# Reading a nanobody interface on phosphopantetheine adenylyltransferase

The surface at stake is a ridge of helix beside a strand edge and a charged loop. The helical part offers greasy side chains interrupted by acids, while the strands and loop bring arginines, a tyrosine and exposed backbone. It belongs to phosphopantetheine adenylyltransferase from Gammaproteobacteria, an enzyme of coenzyme A synthesis. The binder is a nanobody, numbered sequentially along its chain.

All structures here are computed models, and every effect on binding is a calculated score, not a laboratory result.

Target sequence: MSEAKHVRAAYTGTFDPITNGHADVIRRAAGMFSELIVAVASNSSKKSIFDHAERVELAQLALADVDNVTVMSAQGLIVDFARKHGVAVLVRGVRGVGDYEYEKQMAVMNRHLAPEIETVLLAPSPEYAHISSTLVREIAFLDGRITGLVPEVVAKRLHEKTSG

Starting nanobody: QVQLQESGGGLVQAGGSLRLSCAASGSLFNIEMMGWYRQAPGKQRELVAAILANGEKHYANSVKGRFTISRDNAANTVYLQMNSLKPEDTAVYYCNVLTALSETYDTTYWGQGTQVTVSS

Modelled complex:
């Protein structure tokens, strides 16, 4: 029997904050590939609750129990990041039809820029399919009851930010 | 294209009740939240009640126990039952729907708003 091919994949996102929806897809991807890099994108959004360093730290803490996951800061085009880090596969989550159309367009562009890099789309578990960072931010300011929407470390850190 | 149409606002005496409705037309996919915001003159718009895709309900402290959000999934309609109304509840109430566009982008839809006025 031939040995299974070892593949390094990457999952990119802003993660402001990382949610249980993100974590679900990341854990599923980590089960499919030899290594998974979680690439925390830099952005300049004025509405970010957490700065870039905090977003990286929270993702690291949230995923600390997943042995083959490494969380990194990323800037610029994801295909350049993938080439730099020996990533053969980009993983994206798809929650519905709108997600699919957008992610398909991105995958076509990324293949044009780097034909050797494939994109894989994963659906989250139904339990987590409707959770986004935007939703988490809205509920955090409304009544703070975000247990079940985010990893526990994120919920604690959000409470500290919204209690001050 | 999605359009939200609110109804049920008006003038009511303090202690009274109103029921707001918001019907969504068009194709809605991946609804994360349906909610009611309000904006009083000179104040920022604030979320007062939300119902999540899993049916979980959330309320601002100022309305908890007096307002009840509910949803008719078959009709894509969200309701806000407002009881024991106070003059402080006077505002324009906006229906809002949050849907997923992608992992990176969400889309929100807003109604035109309905005026609620509570007289003392």

In the starting model, CDR3 reached furthest across the site. Its L98 lay against the target's T134 and L135, and its E103 met Y11 and G93. CDR1 placed E32 beside the target's R95, H130 and S132. CDR2 covered the helix around I139, L142 and D143, chiefly through H58.

## Step 1: L98N

L98, in CDR3, packed against the target's T134 and L135. The change put a polar amide in place of its greasy side chain.

The result was a poorer predicted binder, so the baseline stayed as it was. N98 made only slight contact with T134 and E138, and the packing on L135 was gone. Asparagine is probably too polar to replace leucine's hydrophobic contact here.

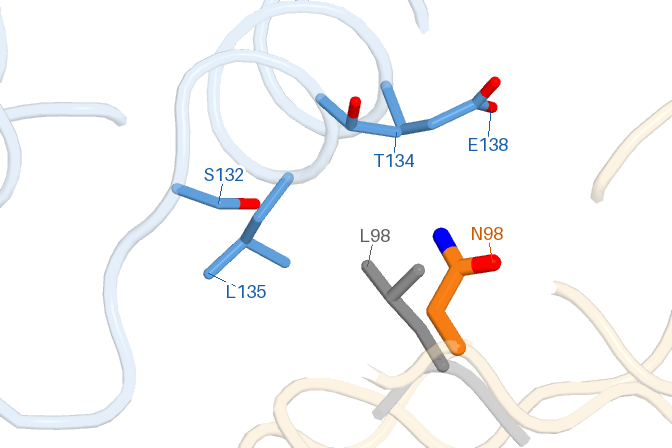
Close-up of L98N, with the old side chain gray, the new one orange and target residues S132, T134, L135 and E138 blue. Throughout, dashed lines are the polar contacts of just the one model drawn; the text counts only contacts that most of the models share.

## Step 2: A50D

A50 sits in CDR2, where its small side chain lightly touched the target's I139 and L142. The change introduced a negative charge.

This was a far poorer predicted binder, and the baseline was kept. The model no longer placed the complex with confidence, so no new contacts can be read. A likely reason is that a charged group is costly beside two hydrophobic residues, with the acids E138 and D143 also in the area.

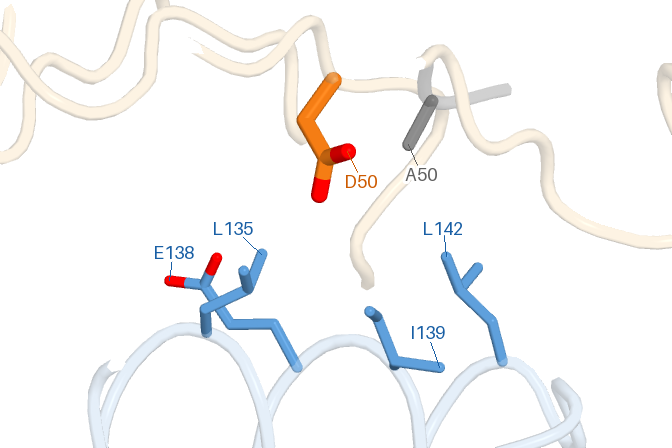
Close-up of A50D beside target residues L135, E138, I139 and L142.

## Step 3: N30Q + L52K + L101N

Three loops changed together. In CDR1, N30 packed on the target's R95. In CDR2, L52 packed on I139. In CDR3, L101 formed a backbone-to-backbone hydrogen bond with D99.

The trio was a far poorer predicted binder and was not carried forward. Again the model gave no dependable placement. Swapping L52 for a charged lysine could plausibly have cost hydrophobic contact, but the three effects cannot be separated.

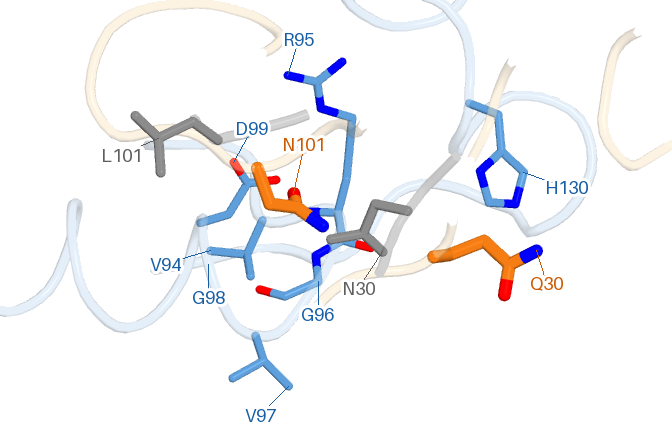
Close-up of N30Q and L101N, laid onto the earlier design's pose, near target residues R95, G98, D99 and H130.

## Step 4: E103D + T108H

Both changes were in CDR3. The binder's E103 hydrogen-bonded to the target's Y11 and to the backbone of G93, packing on both residues. T108 had no steady contact. The first change shortened an acid; the second brought in a larger, polar ring.

Together they made a better predicted binder, and both entered the baseline. D103 kept its predecessor's contacts, and its backbone added a hydrogen bond to the target's own E103. H108 hydrogen-bonded to E138. Either gain may have helped; the pair was not split.

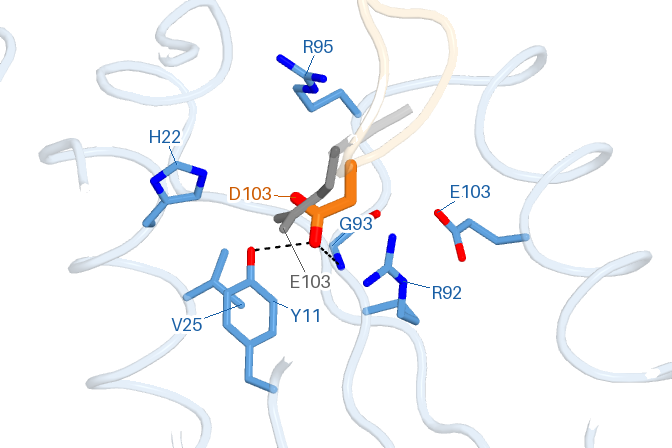
Close-up of E103D near target residues Y11, R92, G93 and E103.

## Step 5: E32L

E32, in CDR1, formed a salt bridge with the target's R95, hydrogen-bonded to S132 and packed on H130. Leucine could keep only the packing.

Even so, E32L was a better predicted binder, and it joined the baseline. L32 stayed against H130. Nearby, F29 now packed on V97, M33 on E138 and L52 on H130, while S102 lost a backbone hydrogen bond to D99. The added hydrophobic contact probably outweighed the lost polar ones.

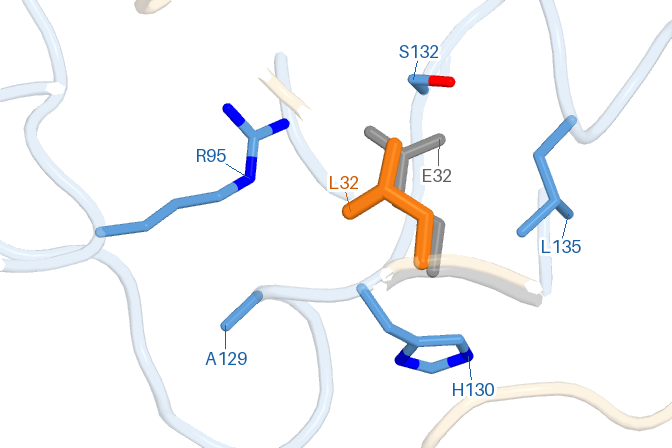
Close-up of E32L near target residues R95, H130, S132 and L135.

## Step 6: Y59F + L101F + S102I

Y59, in CDR2, lightly touched the target's L142 and D143. In CDR3, L101 brushed G98, D99 and Y102, while S102 packed on the target's Y102 and used its backbone to hydrogen-bond to R95. All three replacements were hydrophobic.

The set was a far poorer predicted binder, so the baseline did not move. F101 packed on G98 and Y102, and I102 still packed on Y102. However, D103 lost its hydrogen bond to Y11, and E56 lost a salt bridge with R145. The extra bulk in CDR3 may have disturbed its neighbors, though no single change can be blamed.

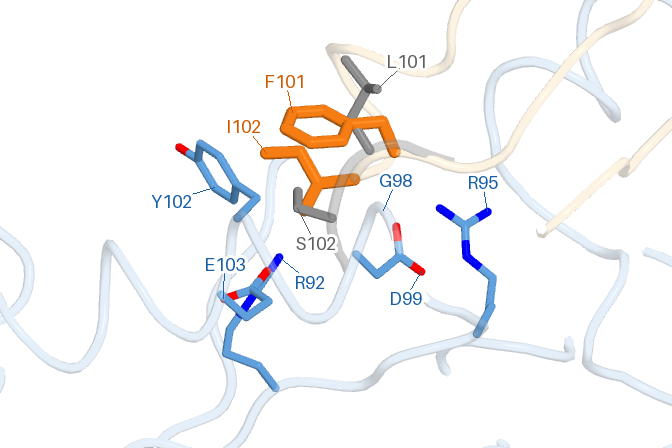
Close-up of L101F and S102I near target residues R95, G98, D99 and Y102.

## Step 7: H58Y + L98F + L101R

H58, in CDR2, packed on the target's I139, L142, D143 and R145, and hydrogen-bonded to the last two. L98 packed on T134 and L135, and L101 lay lightly against G98, D99 and Y102. The changes brought in two larger aromatic rings and a positive charge.

This was a far poorer predicted binder, and none of it was retained. The model lost a confident placement, leaving no contacts to interpret. Added size at several tight contacts is one possible reason, but the changes were not tested separately.

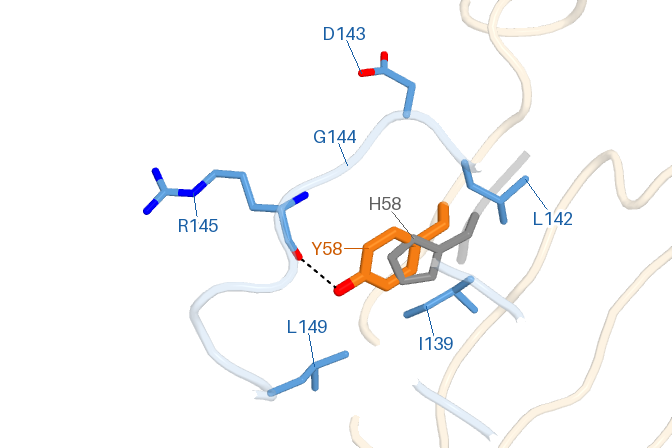
Close-up of H58Y near target residues I139, L142, D143 and R145.

## Step 8: L32F

L32, now in the baseline, packed on the target's H130. Phenylalanine kept the hydrophobic character but was larger and aromatic.

It was a far poorer predicted binder, and L32 remained. F32 touched more of the target, packing on R95, H130 and S132. Elsewhere, F29 lost V97, L52 lost H130, and E56 lost its salt bridge with R145. The larger ring probably gained local contact at its neighbors' expense.

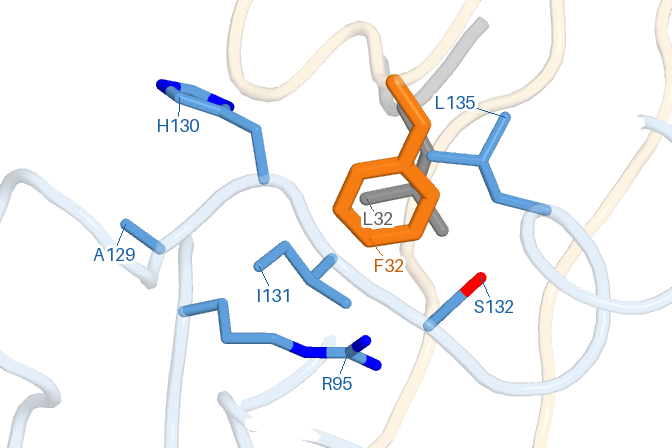
Close-up of L32F near target residues R95, H130 and S132.

## Step 9: L32S + A100T + D103Y

L32 packed on the target's H130, and A100, in CDR3, packed on R95. D103 hydrogen-bonded to Y11 and to the backbone of G93, and packed around R92. The changes supplied two small hydroxyl side chains and one large aromatic.

Together they gave a poorer predicted binder, and the baseline stood. S32 hydrogen-bonded to the backbone of H130, and T100 packed on R95 and S132. Y103 packed on H22, G93 and R95 but lost the aspartate's hydrogen bonds. Losing that negative charge near arginines may have hurt, although the trio leaves this unproven.

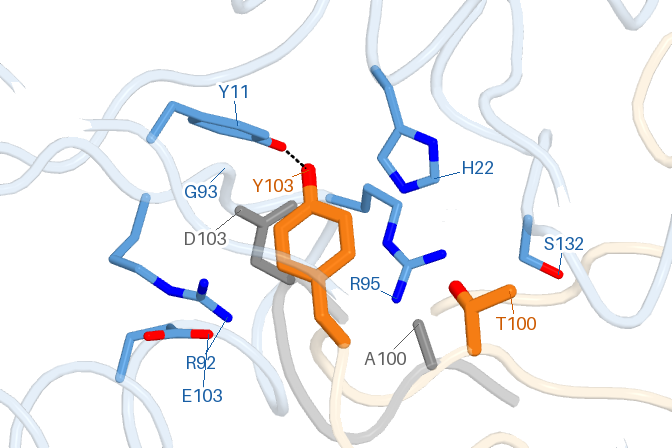
Close-up of A100T and D103Y near target residues Y11, R92, G93, R95 and S132.

## Step 10: Y59L + L98D + D103Q

Y59 lightly touched the target's L142 and D143, L98 packed on T134 and L135, and D103 held Y11 and G93. Here L98 gained a charge while D103 lost one.

The combination was a far poorer predicted binder and was set aside. D98 had no steady contact. Q103 kept the hydrogen bond to Y11 but lost the one to the backbone of G93. A charged side chain probably suits the hydrophobic spot at 98 badly, but the other changes may also have contributed.

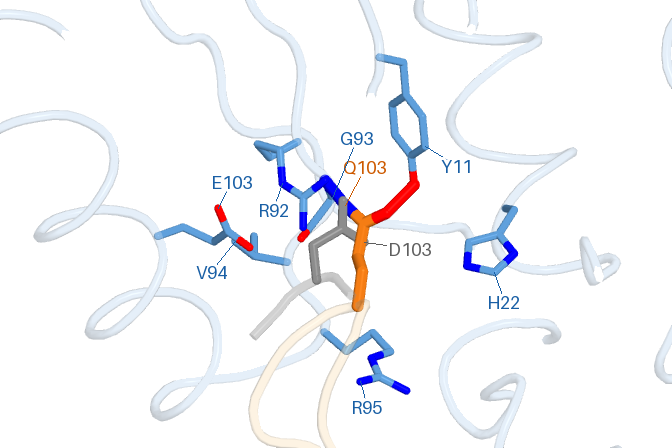
Close-up of D103Q near target residues Y11, R92, G93 and E103.

## Step 11: D103F

This change tested position 103 alone. D103 combined hydrogen bonds to the target's Y11 and G93 backbone with packing on Y11, R92 and G93. Phenylalanine offered a large ring without charge.

It was a far poorer predicted binder, so D103 stayed. F103 packed on more residues, namely G21, H22, V25, G93, R95 and P124, but the hydrogen bonds vanished. The wider packing probably did not repay the loss of a small, negatively charged group.

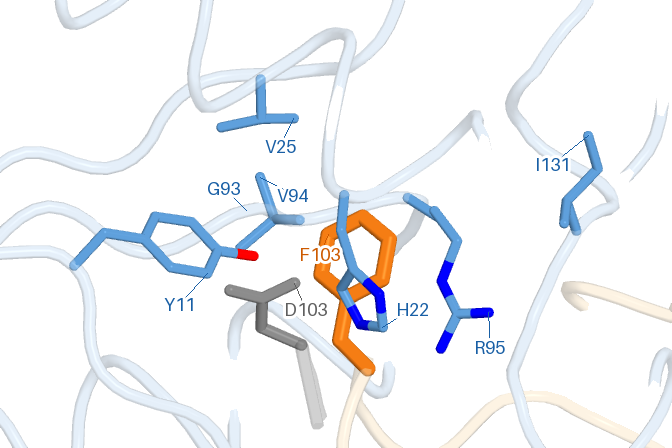
Close-up of D103F near target residues Y11, H22, V25, G93 and R95.

## Step 12: N30G + L101V + D103F

N30 lightly touched the target's R95, G96, G98 and D99, and L101 brushed G98, D99 and Y102. D103 held its usual place by Y11 and G93. The first two changes trimmed side chains; the third brought phenylalanine to 103.

The result was a far poorer predicted binder, and the baseline was unchanged. G30 had no steady contact, while V101 formed a backbone-to-backbone hydrogen bond with D99. F103 packed broadly but again lost the aspartate's hydrogen bonds, a probable part of the cost.

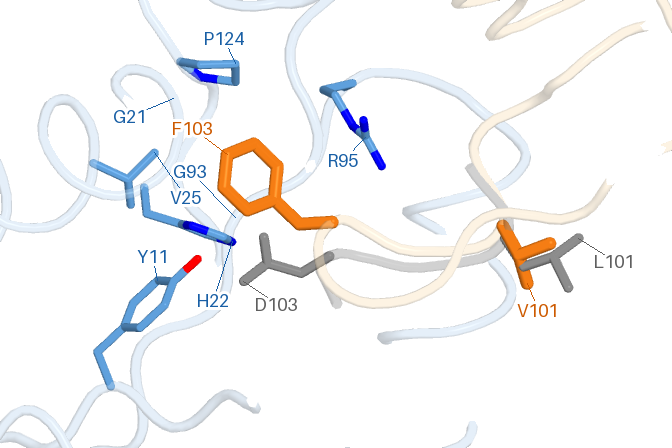
Close-up of L101V and D103F near target residues Y11, H22, V25, G93 and R95.

## Step 13: K57L + Y59H + L101I

In CDR2, K57 used its backbone to hydrogen-bond to the target's R145, and Y59 lightly touched L142 and D143. In CDR3, L101 brushed G98, D99 and Y102.

The trio was a better predicted binder, and all three changes joined the baseline. Yet the contacts at these positions were essentially unchanged, and H108 lost its hydrogen bond to E138. The contacts do not explain the gain or show which change mattered.

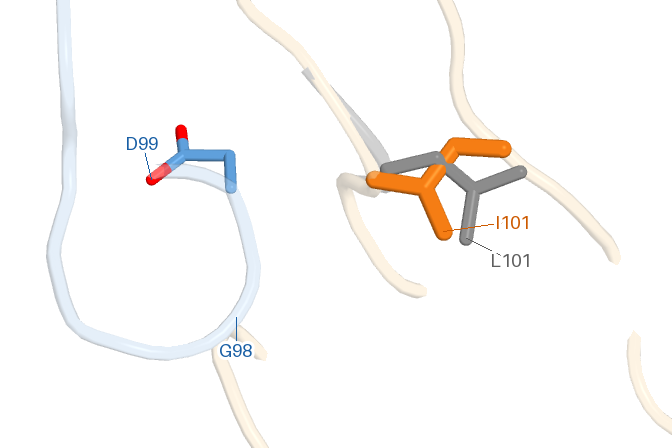
Close-up of L101I near target residues G98 and D99.

## Step 14: L52G + I101N + D106Y

L52 packed on the target's H130, L135 and I139. I101 lightly touched G98, D99 and Y102, and D106 hydrogen-bonded to S132 and T134. The changes removed one side chain, made another polar and replaced an acid with a large aromatic.

This was a far poorer predicted binder, and the baseline was kept. No reliable placement emerged. Glycine cannot supply leucine's packing, which may be part of the reason, but the three changes remain tangled.

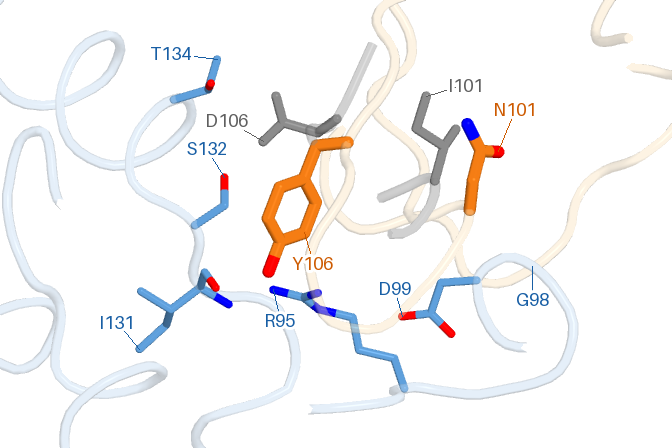
Close-up of I101N and D106Y, laid onto the earlier design's pose, near target residues G98, D99, S132 and T134.

## Step 15: S102Y

The binder's S102, in CDR3, packed on the target's Y102. Tyrosine kept a hydroxyl but added a large ring.

It was a far poorer predicted binder, and S102 remained. The new tyrosine still packed on the target's Y102, and its backbone gained a hydrogen bond to D99. In CDR1, however, F29 lost V97, N30 lost its hydrogen bond to D99, and M33 lost E138. The added size probably upset that neighboring loop.

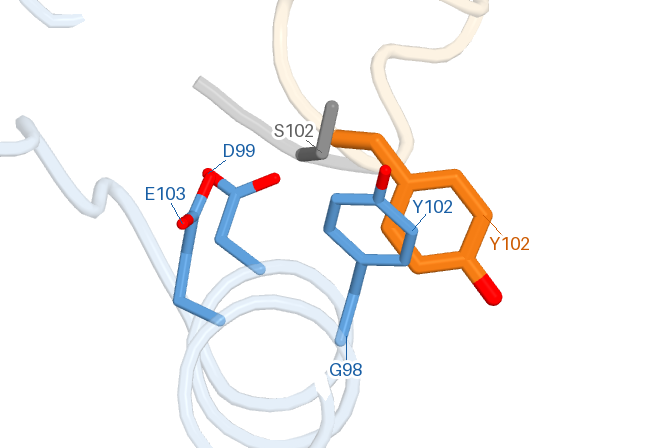
Close-up of S102Y near target residues G98, D99, Y102 and E103.

## The best design

The best design was the baseline after step 13, carrying E32L, K57L, Y59H, L101I, E103D and T108H. It was a far better predicted binder than the start.

QVQLQESGGGLVQAGGSLRLSCAASGSLFNILMMGWYRQAPGKQRELVAAILANGELHHANSVKGRFTISRDNAANTVYLQMNSLKPEDTAVYYCNVLTAISDTYDTHYWGQGTQVTVSS

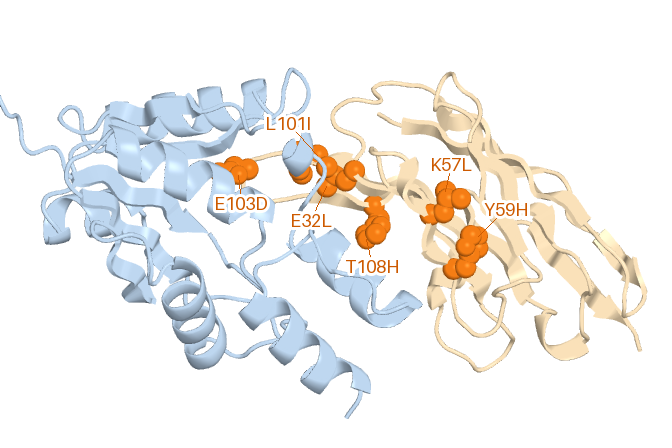
The whole complex, with the target pale blue, the binder pale orange and the side chains that differ from the start shown as orange spheres.

## What this target wants from a binder

The predictions favor a hydrophobic core with a few well-placed polar groups. At 32, leucine beside the target's H130 did better than glutamate or the larger phenylalanine. At 98, leucine suits T134 and L135; asparagine alone was poorer, and aspartate and phenylalanine failed in combinations. L52 also looks worth keeping, though lysine and glycine were tried there only in groups.

Position 103 favors a short acid near Y11, G93 and R92. Phenylalanine failed there alone, while tyrosine and glutamine failed in company. Aspartate's advantage over glutamate is less certain, because it arrived with T108H.

Small residues suit 50 and 102: avoid a charge at the first and a large ring at the second. H58 and D106 make several contacts and are sensible to keep, but their replacements were never isolated. The benefit of L57, H59 and I101 belongs to the group. Above all, more contact at one position is not enough if its neighbors lose theirs.